The target is ribosomal large subunit pseudouridine synthase C from Treponema, an enzyme that converts uridine to pseudouridine in ribosomal RNA. The site is a stretch of β-strands and neighboring loops that offers a binder exposed backbone, several charged side chains and a hydrophobic patch.

Target sequence, which may cover just one domain: MSPLSLLFENDEILLVNKAAGVSVQGGAGISHPLDDELSAQLGYRVHLVHRLDKETAGILLVAKTAAAAARWSRLFSEGQVRKDYAAVCLGLPRAGGKDLRRGTLRGFVSAHGKELPAELRFEVERSAVVPLPPPAGNASGAGGGNGAGGVSGESAPDTVTLSLVHVTLGTGRMHQIRIQMAGAGAPLAADDQHGDFRLNKKIRRIGIKRLHLAAVRLTLPLDGAARSFSIPLPPHMQRTVDAWLPES

Starting design, a 91-residue minibinder: SPARVIPGDDPELTPLLDEAWEAAIYLRAHPDDDGPRARRTRRRFAELAGRILAHLERNGERGAARRQEAFFAVVDPEAAARGRELAERLL

Predicted starting complex, target first:
């Protein structure tokens, strides 16, 4: 029951740092949604303007009144708010068989039975080929891949490519980054819904167990100017980056 | 639904892709509209598709061209076919 820390507050809005695993609003099986917890802490009802997925950490804007919620919802829909994410992905995004270090993903994603337009921009900040230790219960599998399928690559050193990817959203569809990055061949690390389940099992051997996606920067029109608010990576992502994706 | 990866910034290609994307959004939101705006938008979309495919193929980006053509066909198959015809004339 730790109090939620505010990153920013003015007459209309609050910015908070949502932890991974916290739902923004109520629903089936949700006992402590962030909007209810924040309202209880403040002593008045906050109003949602946008959402983050339960497992997505990062900056969330909430409105202090219904009128502010309407105003800020328009600013979001009119593209006056820039949303920047950090992700750790498995591999690099690909087009035409080529890895790309930057690009734009556009398509239609399904959410709640509807296809909606979705756009994001990405830039690969760093990448590394990471060796994986043998599984604790299967040391014989590490002995050169002694399986019958020698051409399958089971005999190769067990590795994974990790990438630290900066993502800028043009839209905010449900699970958009998770879906679009997976569709580009660079699924998010430890995404248990849209990711690569086989690779997710492998990366548990280096301690990667939780979705590696965070809303790390929000840029808002305040007082006639663009103003940015940033947070550090959540601890589980910071550990991965420090261990495997250090600055050069 | 197909994911469309666009290579980094290309000052000739990016404006075409941006406009084609806006047209695609309109056409998918108004699939049964046969009014003047919808007809203009389909014609422009076909023109943009042709110029985009010609640009990608001229620059040796065959894989990107195939993925982009598949996306255009999802949006409007007749406009995609006209775009392919235009691309062949431009090449």
């Amino acid at each position: 029951m730790s109090p939620l820390s505010l990153l920013f507050e003015n007459d209309e809005i609050l910015l908070v740092n949502k932890a991974a695993g916290v739902s923004v609003q109520g629903g089936a099986g949700i006992s402590h949604p962030l909007d209810d917890e924040l309202s209880a802490q403040l002593g008045y009802r906050v109003h949602l303007v946008h959402r983050l997925d339960k497992e997505t950490a990062g900056i969330l804007l909430v409105a202090k009144t219904a009128a502010a919620a309407a105003r800020w919802s328009r600013l979001f829909s009119e593209g006056q708010v820039r949303k920047d994410y950090a992700a750790v992905c498995l591999g690099l995004p690909r087009a035409g068989g080529k890895d790309l270090r930057r690009g734009t993903l556009r398509g239609f994603v399904s959410a709640h039975g509807k296809e909606l337009p979705a756009e994001l921009r990405f830039e690969v900040e760093r990448s590394a080929v990471v060796p994986l230790p043998p599984p604790a219960g299967n040391a014989s599998g590490a002995g050169g891949g002694n399986g019958a399928g020698g051409v399958s690559g089971e005999s190769a050193p067990d590795t994974v490519t990790l990438s630290l990817v900066h993502v800028t959203l043009g839209t905010g569809r449900m699970h958009q980054i998770r879906i679009q990055m997976a569709g580009a061949g660079a699924p998010l690390a430890a995404d248990d819904q849209h990711g690569d389940f086989r690779l997710n099992k492998k990366i548990r051997r280096i301690g990667i167990k939780r979705l590696h996606l965070a809303a790390v920067r929000l840029t808002l029109p305040l007082d006639g100017a663009a103003r940015s608010f940033s947070i550090p990576l959540p601890p589980h992502m910071q550990r991965t980056v420090d261990a495997w994706l250090p600055e050069s | 639904s197909p994911a469309r990866v666009i290579p980094g910034d290309d000052p000739e290609l990016t404006p075409l892709l941006d406009e084609a994307w806006e047209a695609a959004i309109y056409l998918r939101a108004h699939p049964d509209d046969d009014g003047p705006r919808a007809r203009r938008t389909r014609r422009r979309f076909a023109e943009l598709a042709g110029r985009i495919l010609a640009h990608l193929e001229r620059n040796g980006e065959r894989g990107a061209a195939r993925r982009q053509e598949a996306f255009f066909a999802v949006v409007d198959p007749e406009a995609a076919a006209r775009g392919r015809e235009l691309a062949e004339r431009l090449l």

Every structure and outcome here is a computed prediction, with no binding measurements behind it.

The starting binder pairs a short strand, residues 4 to 6, with the backbone of the target's Thr104 and Arg106. Its first helix presents Asp18, Trp21, Ile25 and Arg28 to a surface that includes the target's Arg106, Phe108, Glu115 and Pro117, and its third helix adds Phe71. Each round makes one change to the best design so far, called the reference.

## Round 1: Arg28→Met

Arg28→Met leaves predicted binding about the same. In the binder's first helix, Arg28 lies against the target's Phe108 and forms a salt bridge with Glu115. Methionine touches both residues but has no charge, which suggests that the salt bridge is dispensable when a long side chain fills the space. The starting design remains the reference.

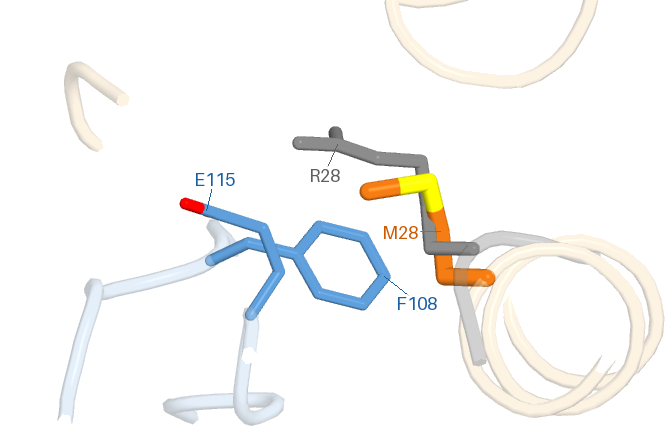
Arg28→Met beside the target's Phe108 and Glu115, with the old side chain in gray, the new one in orange and target residues in blue. Each close-up shows one of several predicted models, with close polar atoms joined by dashes; only those that persist from model to model count as bonds in the text.

## Round 2: Arg28→Thr

With Arg28→Thr, the design ranks lower. No reliable placement of the binder emerges, so its new contacts are unknown. Threonine is short, branches near the backbone and is a relatively poor helix former, so it may fail to reach the target's Phe108 and Glu115 as arginine and methionine do. Arg28 stays.

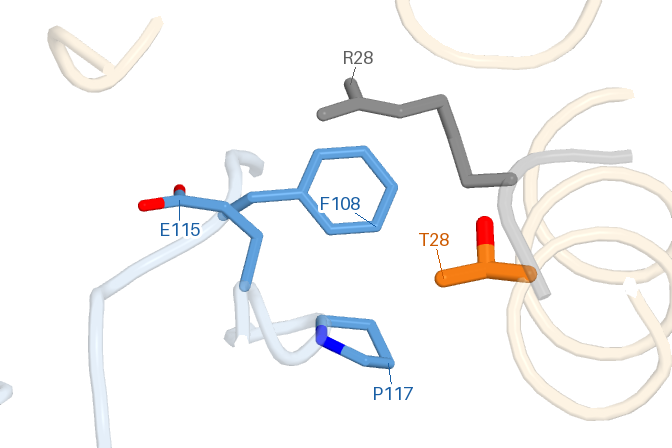
Arg28→Thr, shown with the target's Phe108, Glu115 and Pro117.

## Round 3: Arg4→Leu

Arg4→Leu makes predicted binding far stronger. At this position in the binder's strand, both residues form a backbone hydrogen bond with the target's Arg106 and rest against it, so the contacts alone do not explain the gain. A likely cause is charge: the original pairing puts two positive side chains together, and leucine removes that repulsion. This variant becomes the reference.

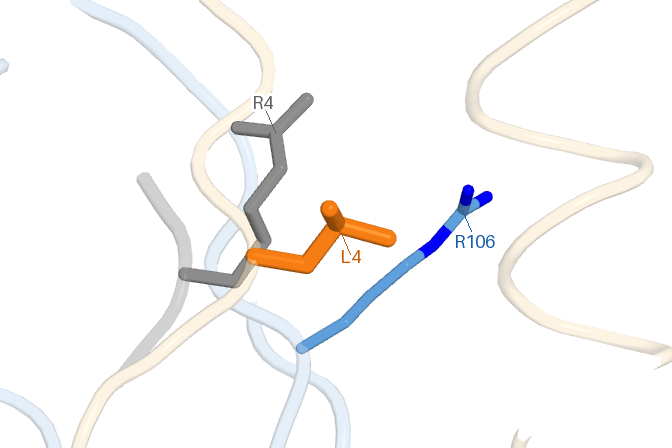
Arg4→Leu next to the target's Arg106.

## Round 4: Trp21→Ile

Trp21→Ile is predicted to destabilize the complex severely. From the first helix, tryptophan spreads its broad ring system across the target's Arg106, Gly107, Phe108 and Pro117. With isoleucine the binder adopts a different pose, and residue 21 meets the target's Arg205, Ile206 and Trp244 instead. The tryptophan appears to be an anchor that this smaller side chain cannot replace, and it is retained.

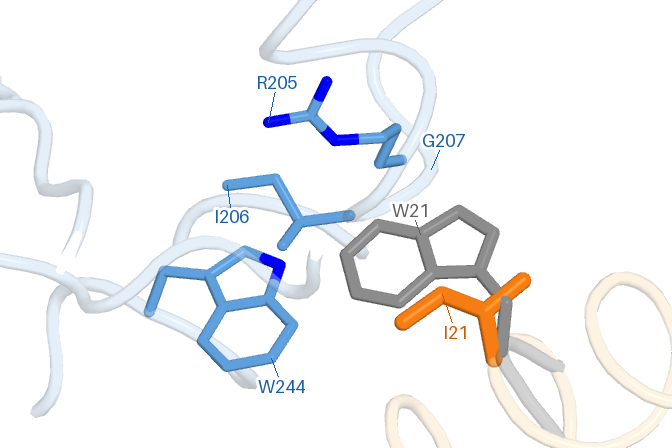
Trp21→Ile with the target's Arg205, Ile206, Gly207 and Trp244, the reference binder overlaid on the variant's pose.

## Round 5: Leu4→Trp

The Leu4→Trp variant underperforms in silico. Tryptophan preserves the backbone hydrogen bond and the contact with the target's Arg106, but the binder's Ser1 loses a hydrogen bond to the backbone of the target's Phe108. The bulky ring may be awkward to accommodate beside the paired strands. The reference keeps Leu4.

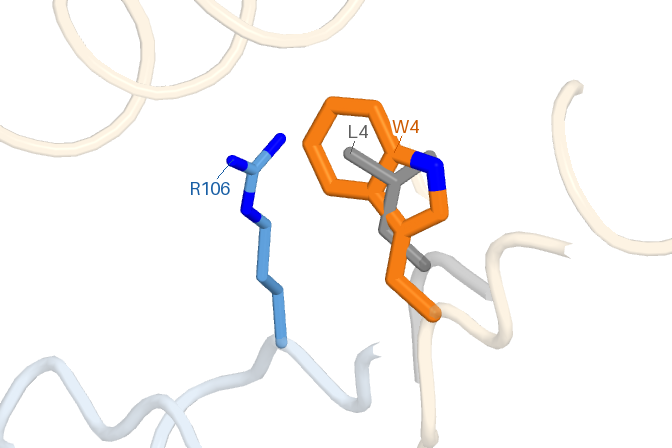
Leu4→Trp alongside the target's Arg106.

## Round 6: Arg28→Lys

Arg28→Lys ranks about level with the reference. Lysine retains the salt bridge to the target's Glu115 and lies against both that residue and Phe108. Taken with methionine and threonine, this suggests that reach matters more here than a particular charged group. The change is not carried forward.

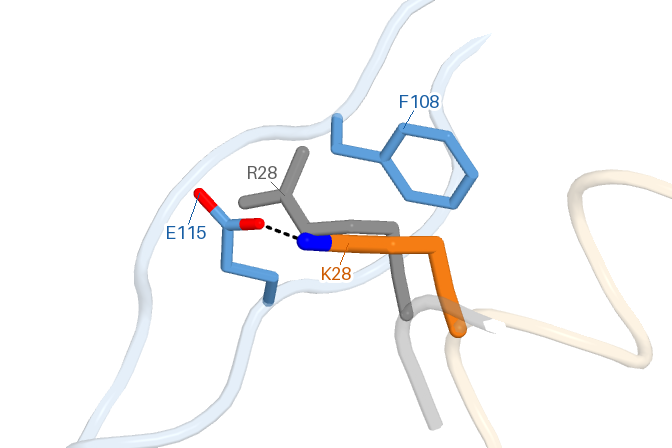
Arg28→Lys with the target's Phe108 and Glu115.

## Round 7: Pro7→Ala

The modelled interaction holds steady with Pro7→Ala. In the loop after the binder's strand, proline only grazes the target's Leu100, Arg102 and Gly103, while alanine settles against Leu100. Proline's rigid ring seems unnecessary, but replacing it brings no clear benefit, so Pro7 stays.

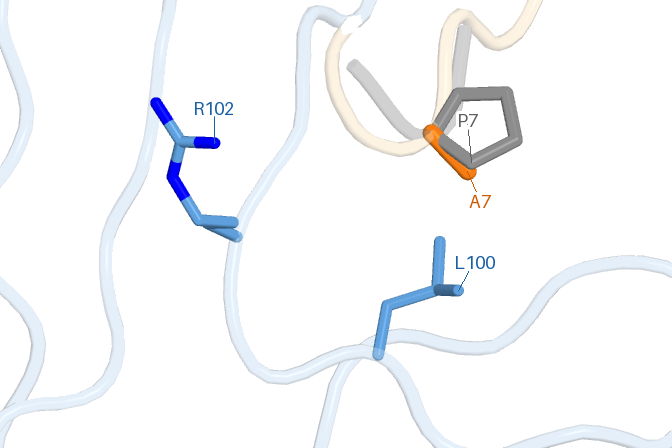
Pro7→Ala near the target's Leu100 and Arg102.

## Round 8: Leu17→Gln

Leu17→Gln has little effect on predicted binding. This first-helix leucine makes only glancing contact with the target's Arg106. The glutamine variant gains a hydrogen bond to that residue involving the backbone, while the binder's Ile6 stops resting on the target's Thr104. The gain and loss may offset each other, and the reference is unchanged.

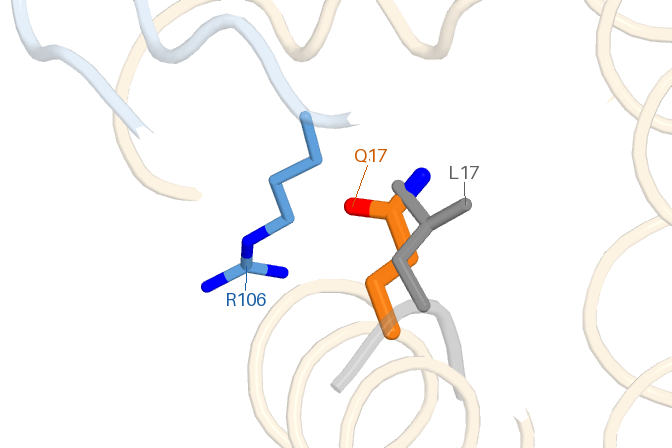
Leu17→Gln beside the target's Arg106.

## Round 9: Gly63→Ser

Predicted binding is weaker with Gly63→Ser. Glycine in the binder's third helix sits at the edge of contact with Gly96 in a target loop, and serine presses against it. More contact is not automatically useful: the added side chain may crowd the loop or shield a hydroxyl from water without giving it a partner. Gly63 is kept.

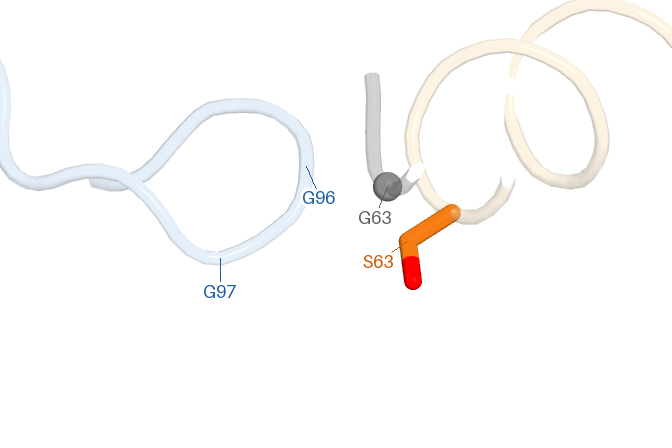
Gly63→Ser facing the target's Gly96 and Gly97.

## Round 10: Val74→Tyr

Val74→Tyr is predicted to stabilize the complex. Valine in the third helix has no consistent contact with the target, whereas tyrosine reaches Phe108 and hydrogen-bonds to Glu115. An aromatic ring tipped with a hydroxyl plausibly suits this spot, where a hydrophobic surface adjoins a carboxylate.

Elsewhere, the binder's Ser1 gains contact and a backbone hydrogen bond with the target's Phe108, and the binder's Val5 meets the target's Arg94. Tyr74 joins Leu4 in the new reference.

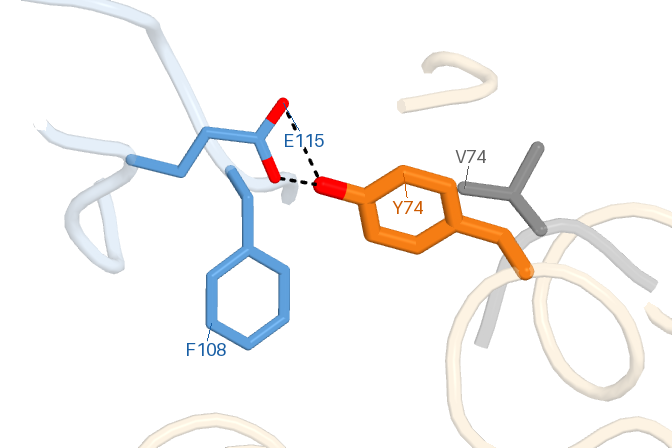
Val74→Tyr with the target's Phe108 and Glu115.

## Round 11: Ala3→Leu

With Ala3→Leu, the ranking hardly moves. Alanine, just before the binder's strand, touches the target's Gly183, and leucine extends that contact to Gln180 and Ala184. The binder's Gly8 and Leu17 gain backbone hydrogen bonds with the target's Arg102 and Arg106, respectively, while its Val5 loses touch with the target's Arg94. The contacts do not reveal why these additions bring no advantage. Ala3 remains.

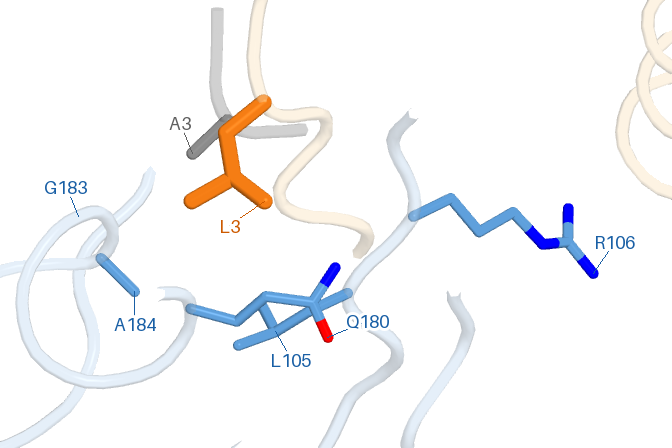
Ala3→Leu among the target's Leu105, Arg106, Gln180, Gly183 and Ala184.

## Round 12: Asp18→Ser

The modelled interaction gets much weaker with Asp18→Ser. Aspartate in the first helix forms a salt bridge with the target's Arg106, which the short, neutral serine scarcely reaches. The binder's Ser1 also loses its hold on the target's Phe108, as does Val5 on the target's Arg94. Balancing the charge of Arg106 appears to be important, and Asp18 stays.

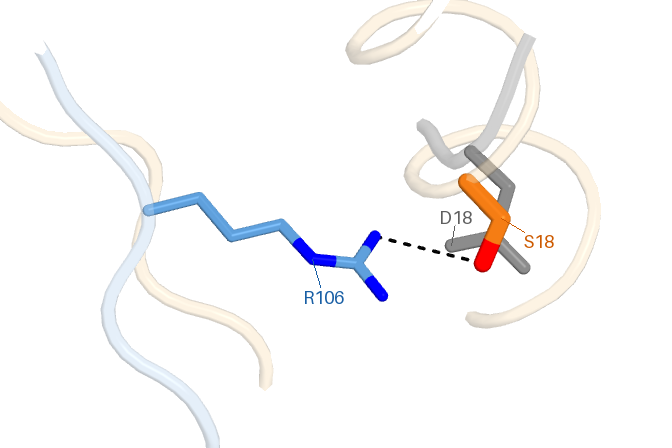
Asp18→Ser next to the target's Arg106.

## Round 13: Ile25→Phe

Ile25→Phe ranks far lower than the reference. Both side chains reach from the first helix to the target's Pro117, but other contacts shift. The binder's Ser1 comes away from the target's Phe108, and its Leu4 no longer leans on Arg106. Meanwhile, the binder's Pro7 meets the target's Ala95, and its Glu61 touches Gly97 and forms a salt bridge with Arg94. The larger ring may be nudging the binder out of its preferred fit. Ile25 is retained.

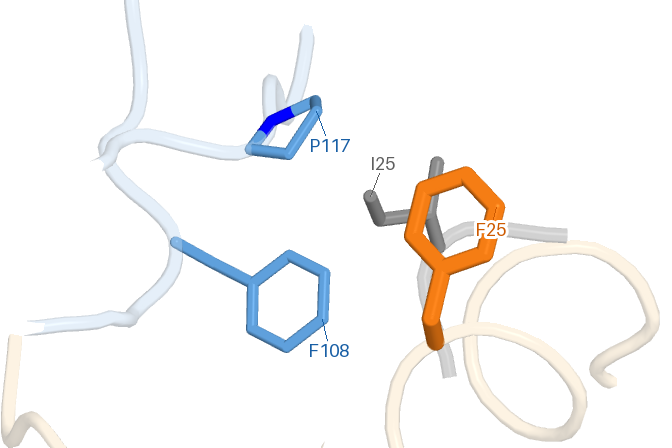
Ile25→Phe with the target's Phe108 and Pro117.

## Round 14: Ile6→Asp

The Ile6→Asp variant outperforms the reference in silico. This strand position keeps its backbone hydrogen bond to the target's Thr104 but gives up side-chain contact with Thr104 and Arg106. The binder's Val5 also loses contact with the target's Arg94 and Ala184.

These losses do not explain the improvement. One possibility is that a negative charge near Arg106 is favorable even without a direct salt bridge. Asp6 is carried forward with Leu4 and Tyr74.

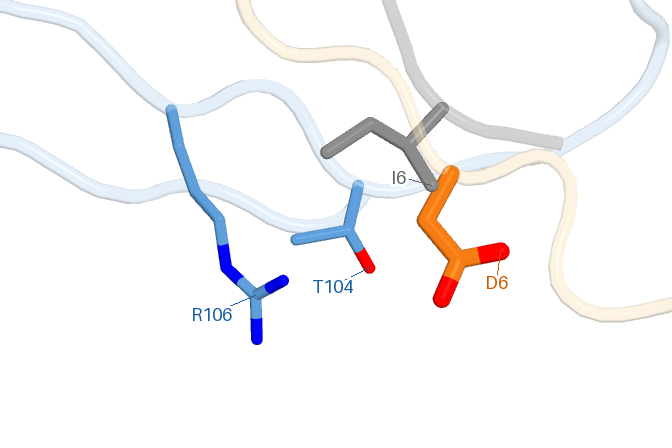
Ile6→Asp beside the target's Thr104 and Arg106.

## Round 15: Leu4→Ala

Leu4→Ala leaves predicted binding essentially unchanged. Alanine keeps the backbone hydrogen bond to the target's Arg106 without leucine's side-chain contact, supporting the idea that round 3 owes its gain mainly to removing arginine. The binder's Ser1 also lets go of the target's Phe108 at no evident cost, so a lost Ser1 bond is unlikely to explain round 5 by itself. Leu4 stays.

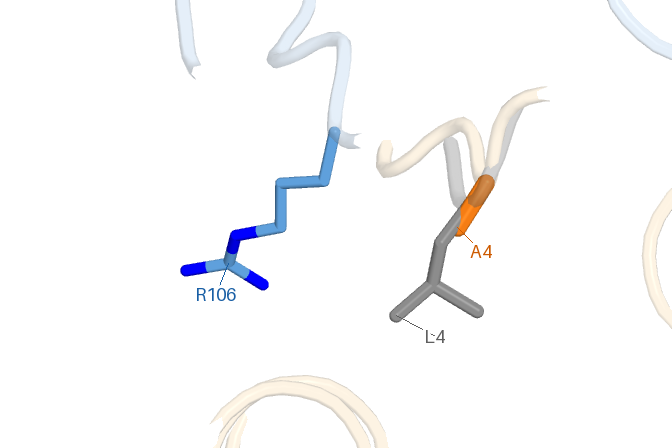
Leu4→Ala alongside the target's Arg106.

## Round 16: Glu61→Lys

Glu61→Lys performs on a par with the reference in silico. Glutamate in this binder loop forms a salt bridge with the target's Lys98, while lysine finds no lasting partner. Salt bridges between flexible, water-exposed side chains often contribute little, which may be the case here. The reference keeps Glu61.

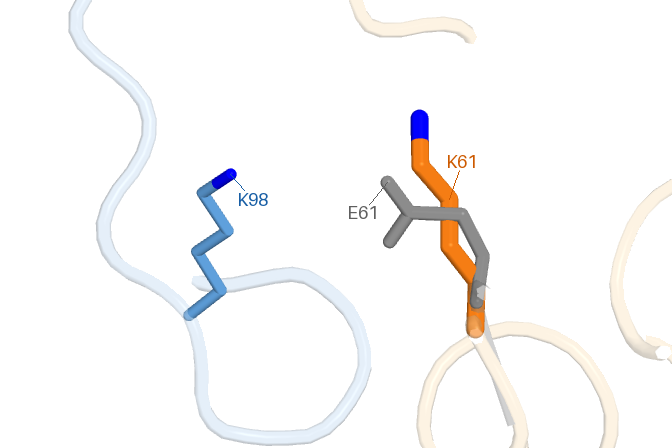
Glu61→Lys, shown with the target's Lys98.

## Round 17: Leu4→Gln

The modelled interaction is about as strong with Leu4→Gln. Glutamine maintains the backbone pairing and side-chain contact with the target's Arg106 and adds a hydrogen bond to it, while the binder's Ser1 loses its contacts with the target's Phe108. Position 4 apparently accepts a neutral polar residue as readily as leucine. The change is not adopted.

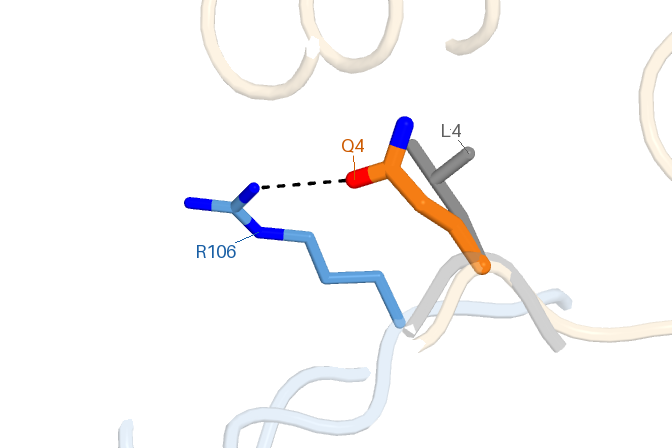
Leu4→Gln next to the target's Arg106.

## The final design

The best design overall is the reference from round 14, which carries Arg4→Leu, Ile6→Asp and Val74→Tyr. It ranks far higher than the starting design, and its interface is predicted with confidence.

Final sequence: SPALVDPGDDPELTPLLDEAWEAAIYLRAHPDDDGPRARRTRRRFAELAGRILAHLERNGERGAARRQEAFFAYVDPEAAARGRELAERLL

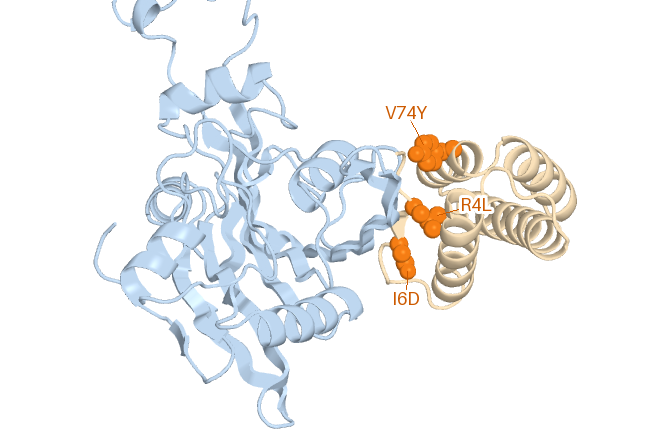
The whole final complex, with the target in pale blue, the binder in pale orange and the side chains that differ from the start as orange spheres.

## What this target wants from a binder

The predictions favor a binder that pairs a short strand with the backbone of the target's Thr104 and Arg106 and complements that arginine's charge. This means aspartate at binder position 18 for the salt bridge, and aspartate over isoleucine at position 6. Position 4 does well with a neutral side chain of modest size, such as leucine, alanine or glutamine, and less well with arginine or tryptophan.

Around the target's Phe108, Glu115 and Pro117, the models favor a close match in shape. Binder position 21 calls for tryptophan's broad ring, and position 25 for isoleucine over the larger phenylalanine. Position 28 suits a long, flexible side chain, whether positive or neutral, and tyrosine at position 74 serves both Phe108 and Glu115.

Binder positions 3, 7, 17 and 61 tolerate the substitutions tried, while position 63 is better left as glycine than changed to serine. The predictions argue most strongly against placing arginine at position 4, shrinking the Trp21 anchor, giving up the Asp18 salt bridge and adding bulk at position 25.